Client: The target is a thioredoxin family protein from Pseudomonadota: MPAPRLIVVHRRDCALCEEMLAELDKLGRSIALPPVDVVDVDADPLLRRRHGLDVPVLLVDGTVVCRHRLDPGELARALRPPPGAGG

The starting minibinder is: SEEREREMIREIKNIIRNLARRYPEASGAARAILEYALRVKSEKSLYRLAYMLANLLKNFEGEEREEGERLSRLLKEGDEEGILRFLEEKARRQ

A model of the two together, with the target as the first chain:
């Protein structure tokens, strides 16, 4: 199965965005993380409509996992295989 | 000064609470920013808090967007007097 895709929807001049990315970098030194892609919320009207009040947003395979701040527990849960899928 | 910084934090928090009352769709963002405010211990983190207010304002239309753009400009310029004046005026107009 392909590795999950991590996307951070961010905005320029955004302290929480910088903080989330720094925390992901720090976490990646402790555990193996899939590559993190960064997308500017203001570059696309659909992204702005869907995520503008929530930035920064962390998505795992298109599903929102964190808003505003990184929650390492929520990310870890999103990265785990489903129960019974191979143990 | 520490007293001036505490006043700025207080004013930013009041503005954020008012925005959440006026715009219920912003309540999640407001909560996140208010939680960050509890962690402000330095001038640098205070500027980051003020940037979060500016970014929140930019999500709205009209007057709030213009205020967010103005606050962002003041922050980029490091115009501490202008920032304080902005906060005092906005807090008073609520």
């Amino acid at each position: 199965m392909p590795a999950p895709r991590l996307i951070v929807v961010h905005r320029r001049d955004c302290a929480l965005c910088e903080e989330m990315l720094a925390e992901l970098d720090k976490l990646g030194r402790s555990i193996a993380l899939p590559p993190v892609d960064v997308v500017d919320v203001d570059a696309d009207p659909l992204l702005r409509r869907r995520h503008g009040l929530d930035v920064p947003v962390l998505l795992v395979d298109g599903t929102v996992v964190c808003r505003h701040r990184l929650d390492p527990g929520e990310l870890a849960r999103a990265l785990r295989p489903p129960p019974g899928a191979g143990g | 000064s520490e007293e001036r910084e505490r006043e700025m934090i207080r004013e930013i928090k009041n503005i954020i609470r008012n925005l959440a009352r006026r715009y219920p769709e912003a309540s999640g963002a407001a909560r996140a920013i208010l939680e960050y405010a509890l962690r402000v211990k330095s001038e640098k983190s205070l500027y980051r808090l003020a940037y979060m207010l500016a970014n929140l304002l930019k999500n709205f239309e009209g007057e709030e967007r213009e205020e967010g753009e103005r606050l962002s400009r003041l922050l980029k310029e490091g115009d501490e007097e202008g920032i304080l004046r902005f906060l005092e005026e906005k807090a008073r107009r609520q």

Consultant: All structures and effects on binding here are computed, not measured.

Client: Round one changes the binder's glutamate 35 to glutamine, arginine 48 to phenylalanine and asparagine 59 to glutamate. What happens?

Consultant: Glu35 pairs with target Arg69, binder Arg48 with target Glu18, and Asn59 hydrogen-bonds to target Arg11. Predicted binding is greatly reduced, and no reliable pose emerges. Losing salt bridges may contribute.

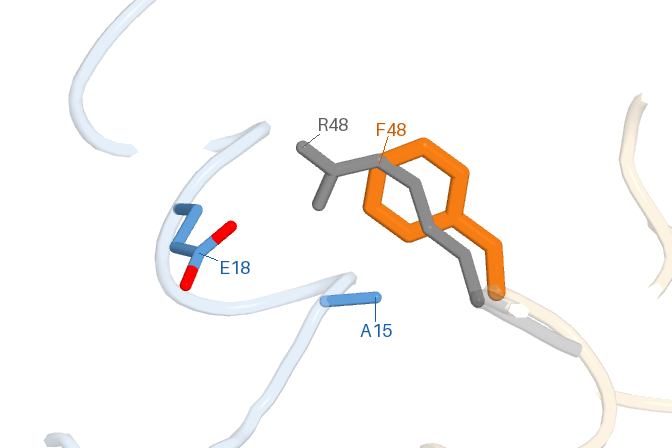
Arginine 48 (gray) to phenylalanine (orange), overlaid on the earlier pose beside target Ala15 and Glu18 (blue). These views use one predicted model apiece and draw its polar contacts as dashes; some don't hold up in repeat predictions, and the text doesn't count them.

Client: What about arginine 39 to lysine, tyrosine 51 to arginine and lysine 58 to asparagine?

Consultant: The original residues meet the target's Glu19, Asp13 and Arg48 backbone, respectively. The modelled interface deteriorates. Arg51 and Asn58 keep their partners, but Lys39 loses the salt bridge, perhaps through shorter reach.

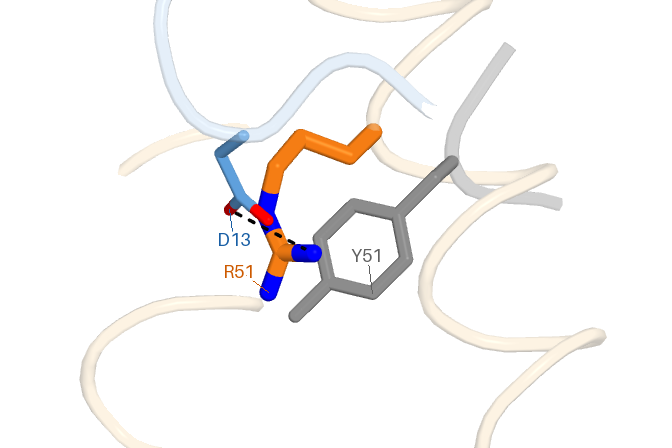
Tyrosine 51 to arginine, beside target Asp13.

Client: And tyrosine 36 to leucine alone?

Consultant: Tyr36, on helix 2, only grazes target Glu19. The change is predicted to weaken binding sharply, leaving the pose uncertain. That faint contact doesn't explain the loss.

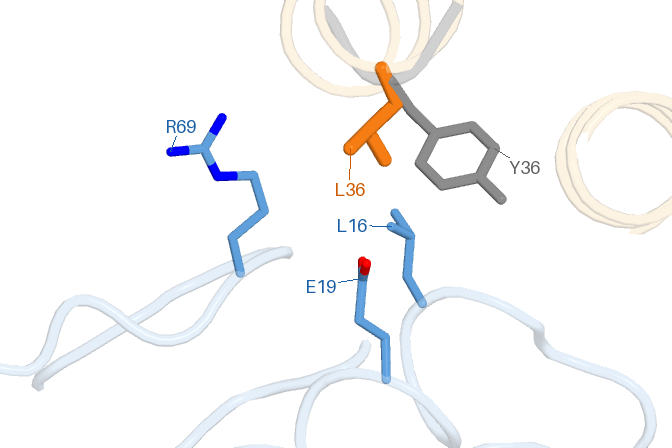
Tyrosine 36 to leucine, overlaid near target Leu16, Glu19 and Arg69.

Client: Next come glutamate 43 to serine, asparagine 59 to lysine and glutamate 61 to glycine.

Consultant: Only Asn59 steadily engages the target, at Arg11 and Leu53. Predicted binding falls steeply, with no dependable placement. Lysine might repel target Arg11, or glycine might loosen the binder's loop.

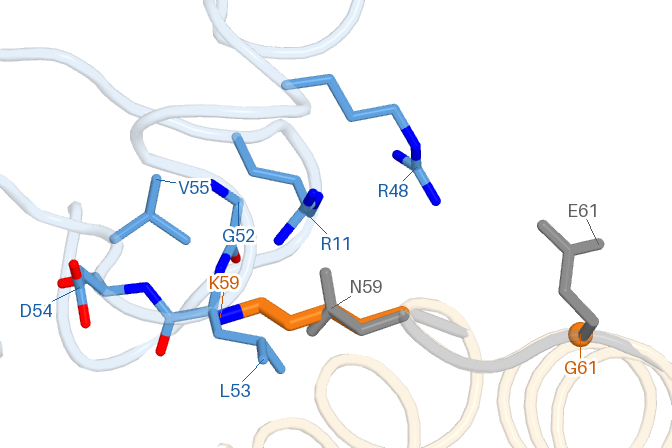
Asparagine 59 to lysine and glutamate 61 to glycine, overlaid near target Arg11 and Leu53.

Client: How does tyrosine 36 to glycine fare?

Consultant: This removes the side chain brushing target Glu19. Predicted binding is much reduced, and the pose is unresolved. Together with the leucine result, this suggests the ring matters.

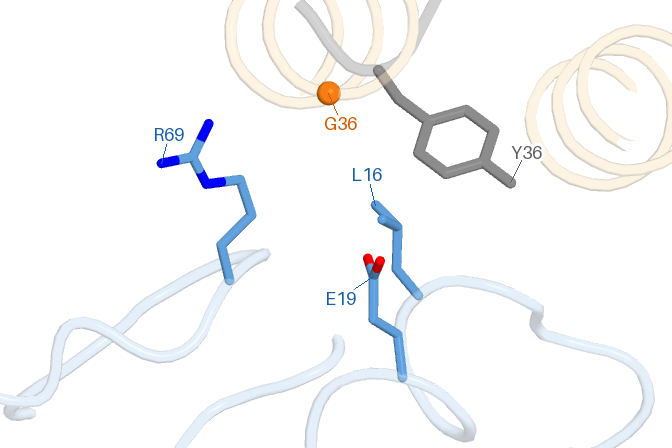
Tyrosine 36 to glycine, overlaid near target Leu16, Glu19 and Arg69.

Client: And asparagine 55 to glutamate?

Consultant: Asn55, on helix 3, hydrogen-bonds to the target's Asp13 backbone. The modelled interface improves greatly, making this the best design so far. Glu55 forms a salt bridge and a backbone hydrogen bond with target Arg11 and rests against target Cys14. Charge pairing probably helps, though the binder also shifts, bringing its Tyr51 onto target Leu16 and its Leu56 onto target Leu53.

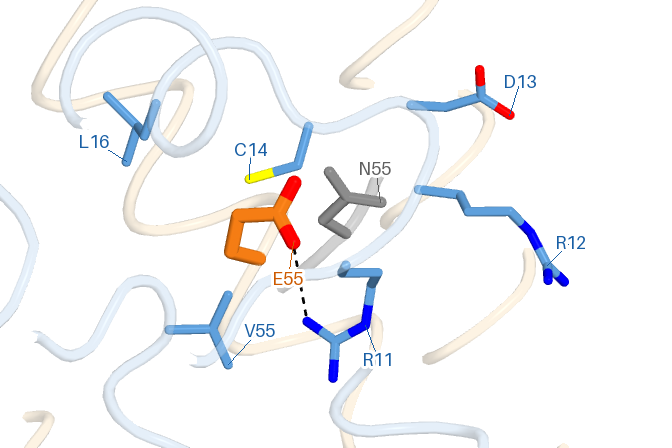
Asparagine 55 to glutamate, beside target Arg11, Asp13 and Cys14.

Client: From there, what about alanine 26 to valine, tyrosine 36 to serine and glutamate 55 to aspartate?

Consultant: Ala26 sits against target Leu53, Tyr36 skims target Arg69, and Glu55 pairs with target Arg11. Predicted binding drops sharply, without a trustworthy pose. Aspartate may be too short, but losing Tyr36 could suffice.

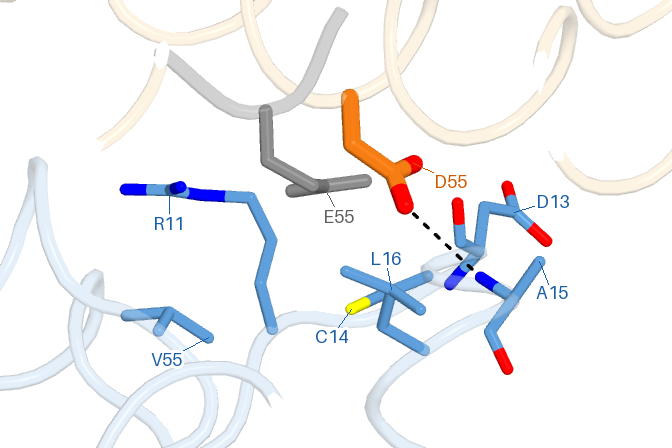
Glutamate 55 to aspartate, near target Arg11 and Cys14.

Client: Round eight takes glutamate 43 to phenylalanine, glutamate 55 to asparagine and asparagine 59 to methionine.

Consultant: Glu43 has no lasting target partner, Glu55 pairs with target Arg11, and Asn59 meets target Gly52, Leu53 and Arg48. Predicted binding is improved, and all three carry forward. Met59 lies against those same target residues, plausibly suiting their nonpolar parts, while Asn55 hydrogen-bonds to the target backbone at Arg12 and Asp13. Phe43 stays unengaged. The pose shifts, settling Tyr36 onto target Ala15, and no single change can take the credit.

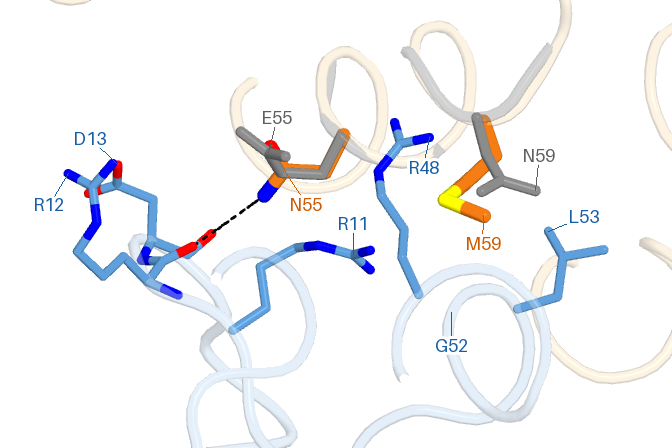
Glutamate 55 to asparagine and asparagine 59 to methionine, overlaid on the new pose near target Arg11, Asp13 and Leu53.

Client: What does glycine 28 to glutamate do?

Consultant: Gly28, on helix 2, lightly contacts target His68. The change is predicted to weaken binding severely, with no settled pose. There may be no room for a long, charged side chain.

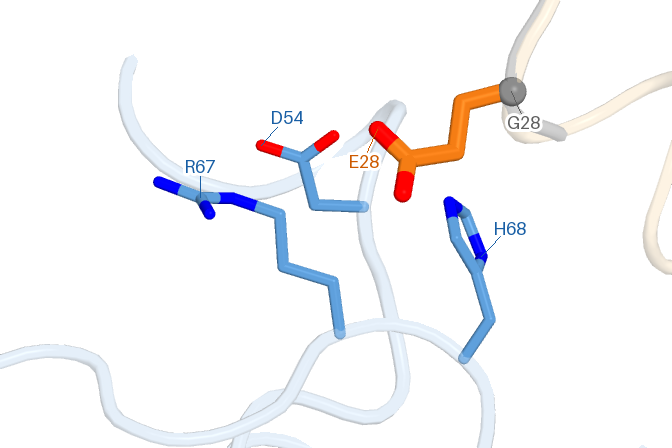
Glycine 28 to glutamate, overlaid near target Asp54, Arg67 and His68.

Client: And glycine 28 to glutamate with tyrosine 36 to leucine and tyrosine 51 to arginine?

Consultant: Gly28 borders target His68, Tyr36 now covers target Ala15, Leu16 and Glu19, and Tyr51 leans on target Asp13. Predicted binding is greatly reduced and placement is unreliable, probably because the first two changes are each damaging alone.

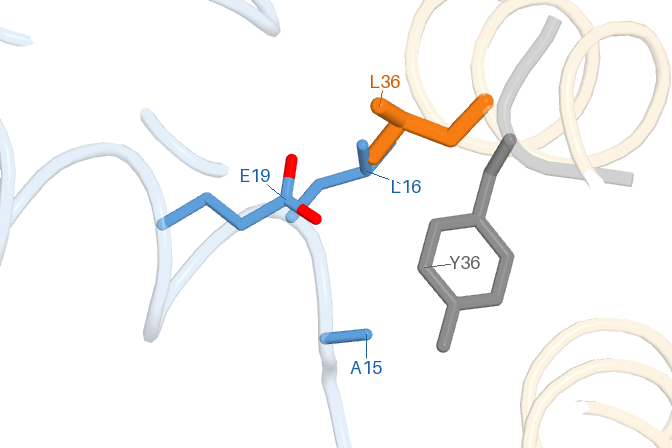
Tyrosine 36 to leucine, overlaid near target Ala15, Leu16 and Glu19.

Client: How about glutamate 25 to aspartate, arginine 39 to isoleucine and tyrosine 51 to phenylalanine?

Consultant: The originals contact target Leu53, Glu19 and Asp13, respectively. Predicted binding falls a long way, leaving no credible pose. Isoleucine cannot keep the salt bridge to Glu19, a possible cause that echoes the lysine variant.

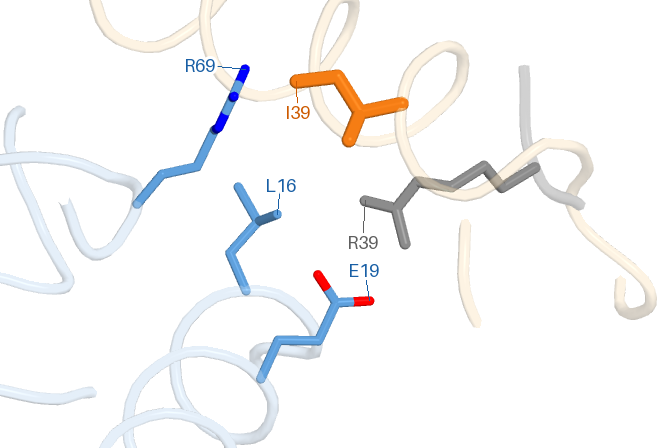
Arginine 39 to isoleucine, overlaid near target Leu16, Glu19 and Arg69.

Client: Next are arginine 48 to lysine, tyrosine 51 to phenylalanine and methionine 52 to glutamate.

Consultant: Binder Arg48 meets target Ala15 and Glu18, Tyr51 meets target Asp13, and Met52 rests on target Ala15 and Leu16. The modelled interface improves, giving the best design so far. Lys48 and Phe51 preserve their contacts. Glu52 hydrogen-bonds to the backbone of Ala15 and Leu16, where a target helix begins and exposed amides may welcome a carboxylate. This round doesn't isolate its contribution.

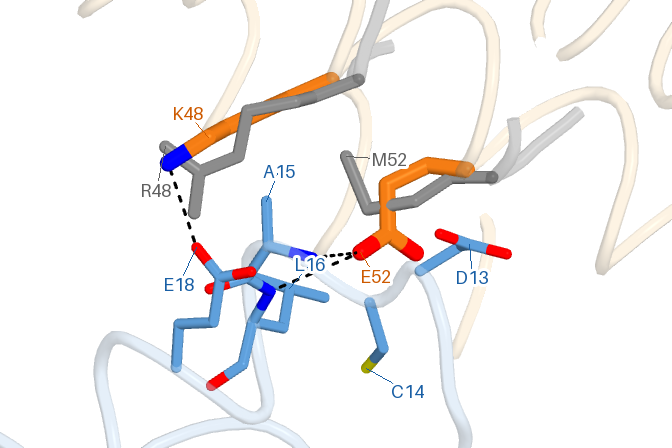
Methionine 52 to glutamate and arginine 48 to lysine, beside target Ala15, Leu16 and Glu18.

Client: What if glutamate 52 returns to methionine?

Consultant: That gives up those backbone hydrogen bonds. Predicted binding is essentially unchanged, and Glu52 stays. Methionine nestles against target Ala15 and Leu16, apparently an even trade, so the previous gain may owe more to Lys48, Phe51 or both.

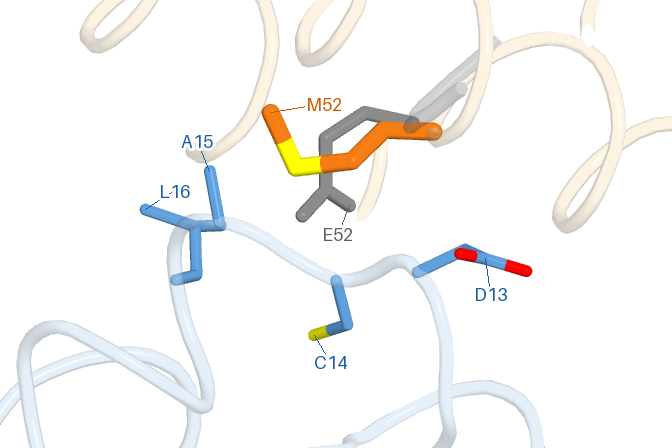
Glutamate 52 to methionine, beside target Ala15 and Leu16.

Client: And glutamate 52 to tyrosine, asparagine 55 to aspartate and phenylalanine 60 to methionine?

Consultant: Glu52 holds target Ala15 and Leu16, Asn55 meets target Arg11 and Asp13, and Phe60 grazes target Leu53. The modelled interface deteriorates greatly. Tyr52 hydrogen-bonds to target Glu19, Asp55 moves to the backbone of Ala15 and Leu16, and binder Arg39 loses its salt bridge. The shifted pose seems to cost more than it gains.

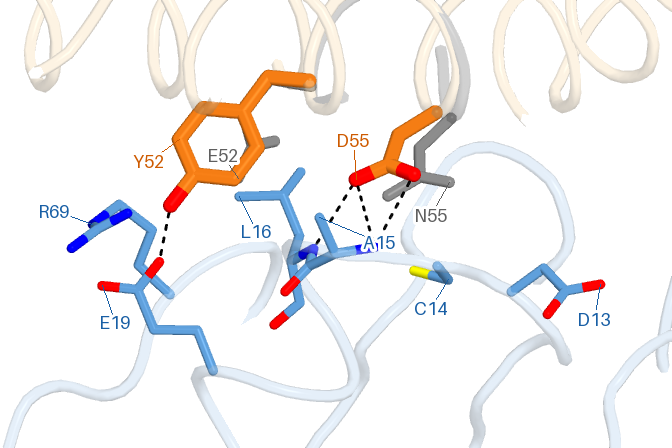
Asparagine 55 to aspartate and glutamate 52 to tyrosine, overlaid on the new pose near target Ala15, Leu16 and Glu19.

Client: What of tyrosine 36 to arginine, asparagine 55 to tyrosine and lysine 76 to serine?

Consultant: Tyr36 covers target Ala15, Leu16 and Glu19, while Asn55 bonds to target Asp13, which Lys76 scarcely reaches. Predicted binding is heavily reduced, with no convincing pose. Losing the ring at 36 or crowding position 55 could explain it.

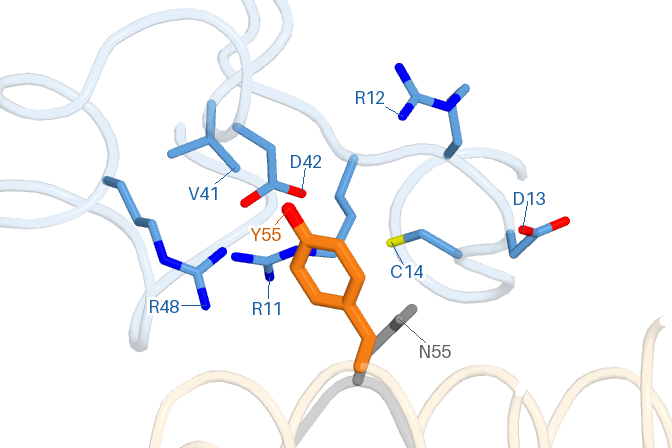
Asparagine 55 to tyrosine, overlaid near target Arg11, Arg12 and Asp13.

Client: And asparagine 18 to arginine, alanine 32 to lysine and tyrosine 36 to leucine?

Consultant: Asn18 lacks a regular target partner, Ala32 touches target His68, and Tyr36 covers the same patch. The combination is predicted to weaken binding greatly. Arg18 remains unengaged and Lys32 still meets His68, but Leu36 keeps only target Ala15, suggesting leucine cannot span that surface.

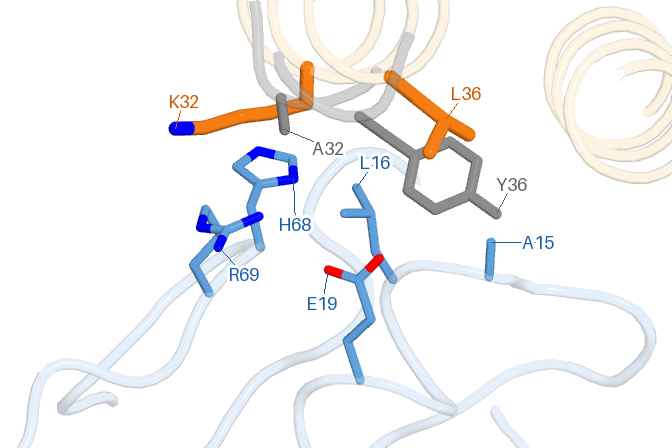
Tyrosine 36 to leucine and alanine 32 to lysine, near target Ala15, Leu16, Glu19 and His68.

Client: Which design is best overall?

Consultant: The one from round twelve, with predicted binding far above the start. It carries Phe43, Lys48, Phe51, Glu52 and Met59: SEEREREMIREIKNIIRNLARRYPEASGAARAILEYALRVKSFKSLYKLAFELANLLKMFEGEEREEGERLSRLLKEGDEEGILRFLEEKARRQ

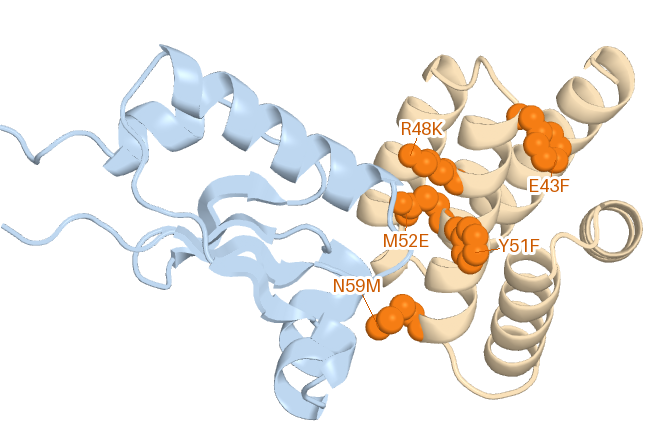
The final complex, with the target pale blue, the binder pale orange and side chains differing from the start as orange spheres.

Client: So what does this target want from a binder?

Consultant: On helix 2, the predictions favor tyrosine at 36 across target Ala15, Leu16 and Glu19, flanked by Glu35 and Arg39 pairing with target Arg69 and Glu19. On helix 3, they favor a positive residue at 48 for target Glu18, an aromatic ring at 51 against target Asp13, and glutamate or methionine at 52. Asparagine or glutamate suits 55 near target Arg11, and methionine suits 59 against target Leu53, though several of these preferences rest on combined changes.

The predictions argue most clearly against replacing Tyr36 or putting glutamate at 28, and more tentatively against losing Arg39 or placing a charge at 59.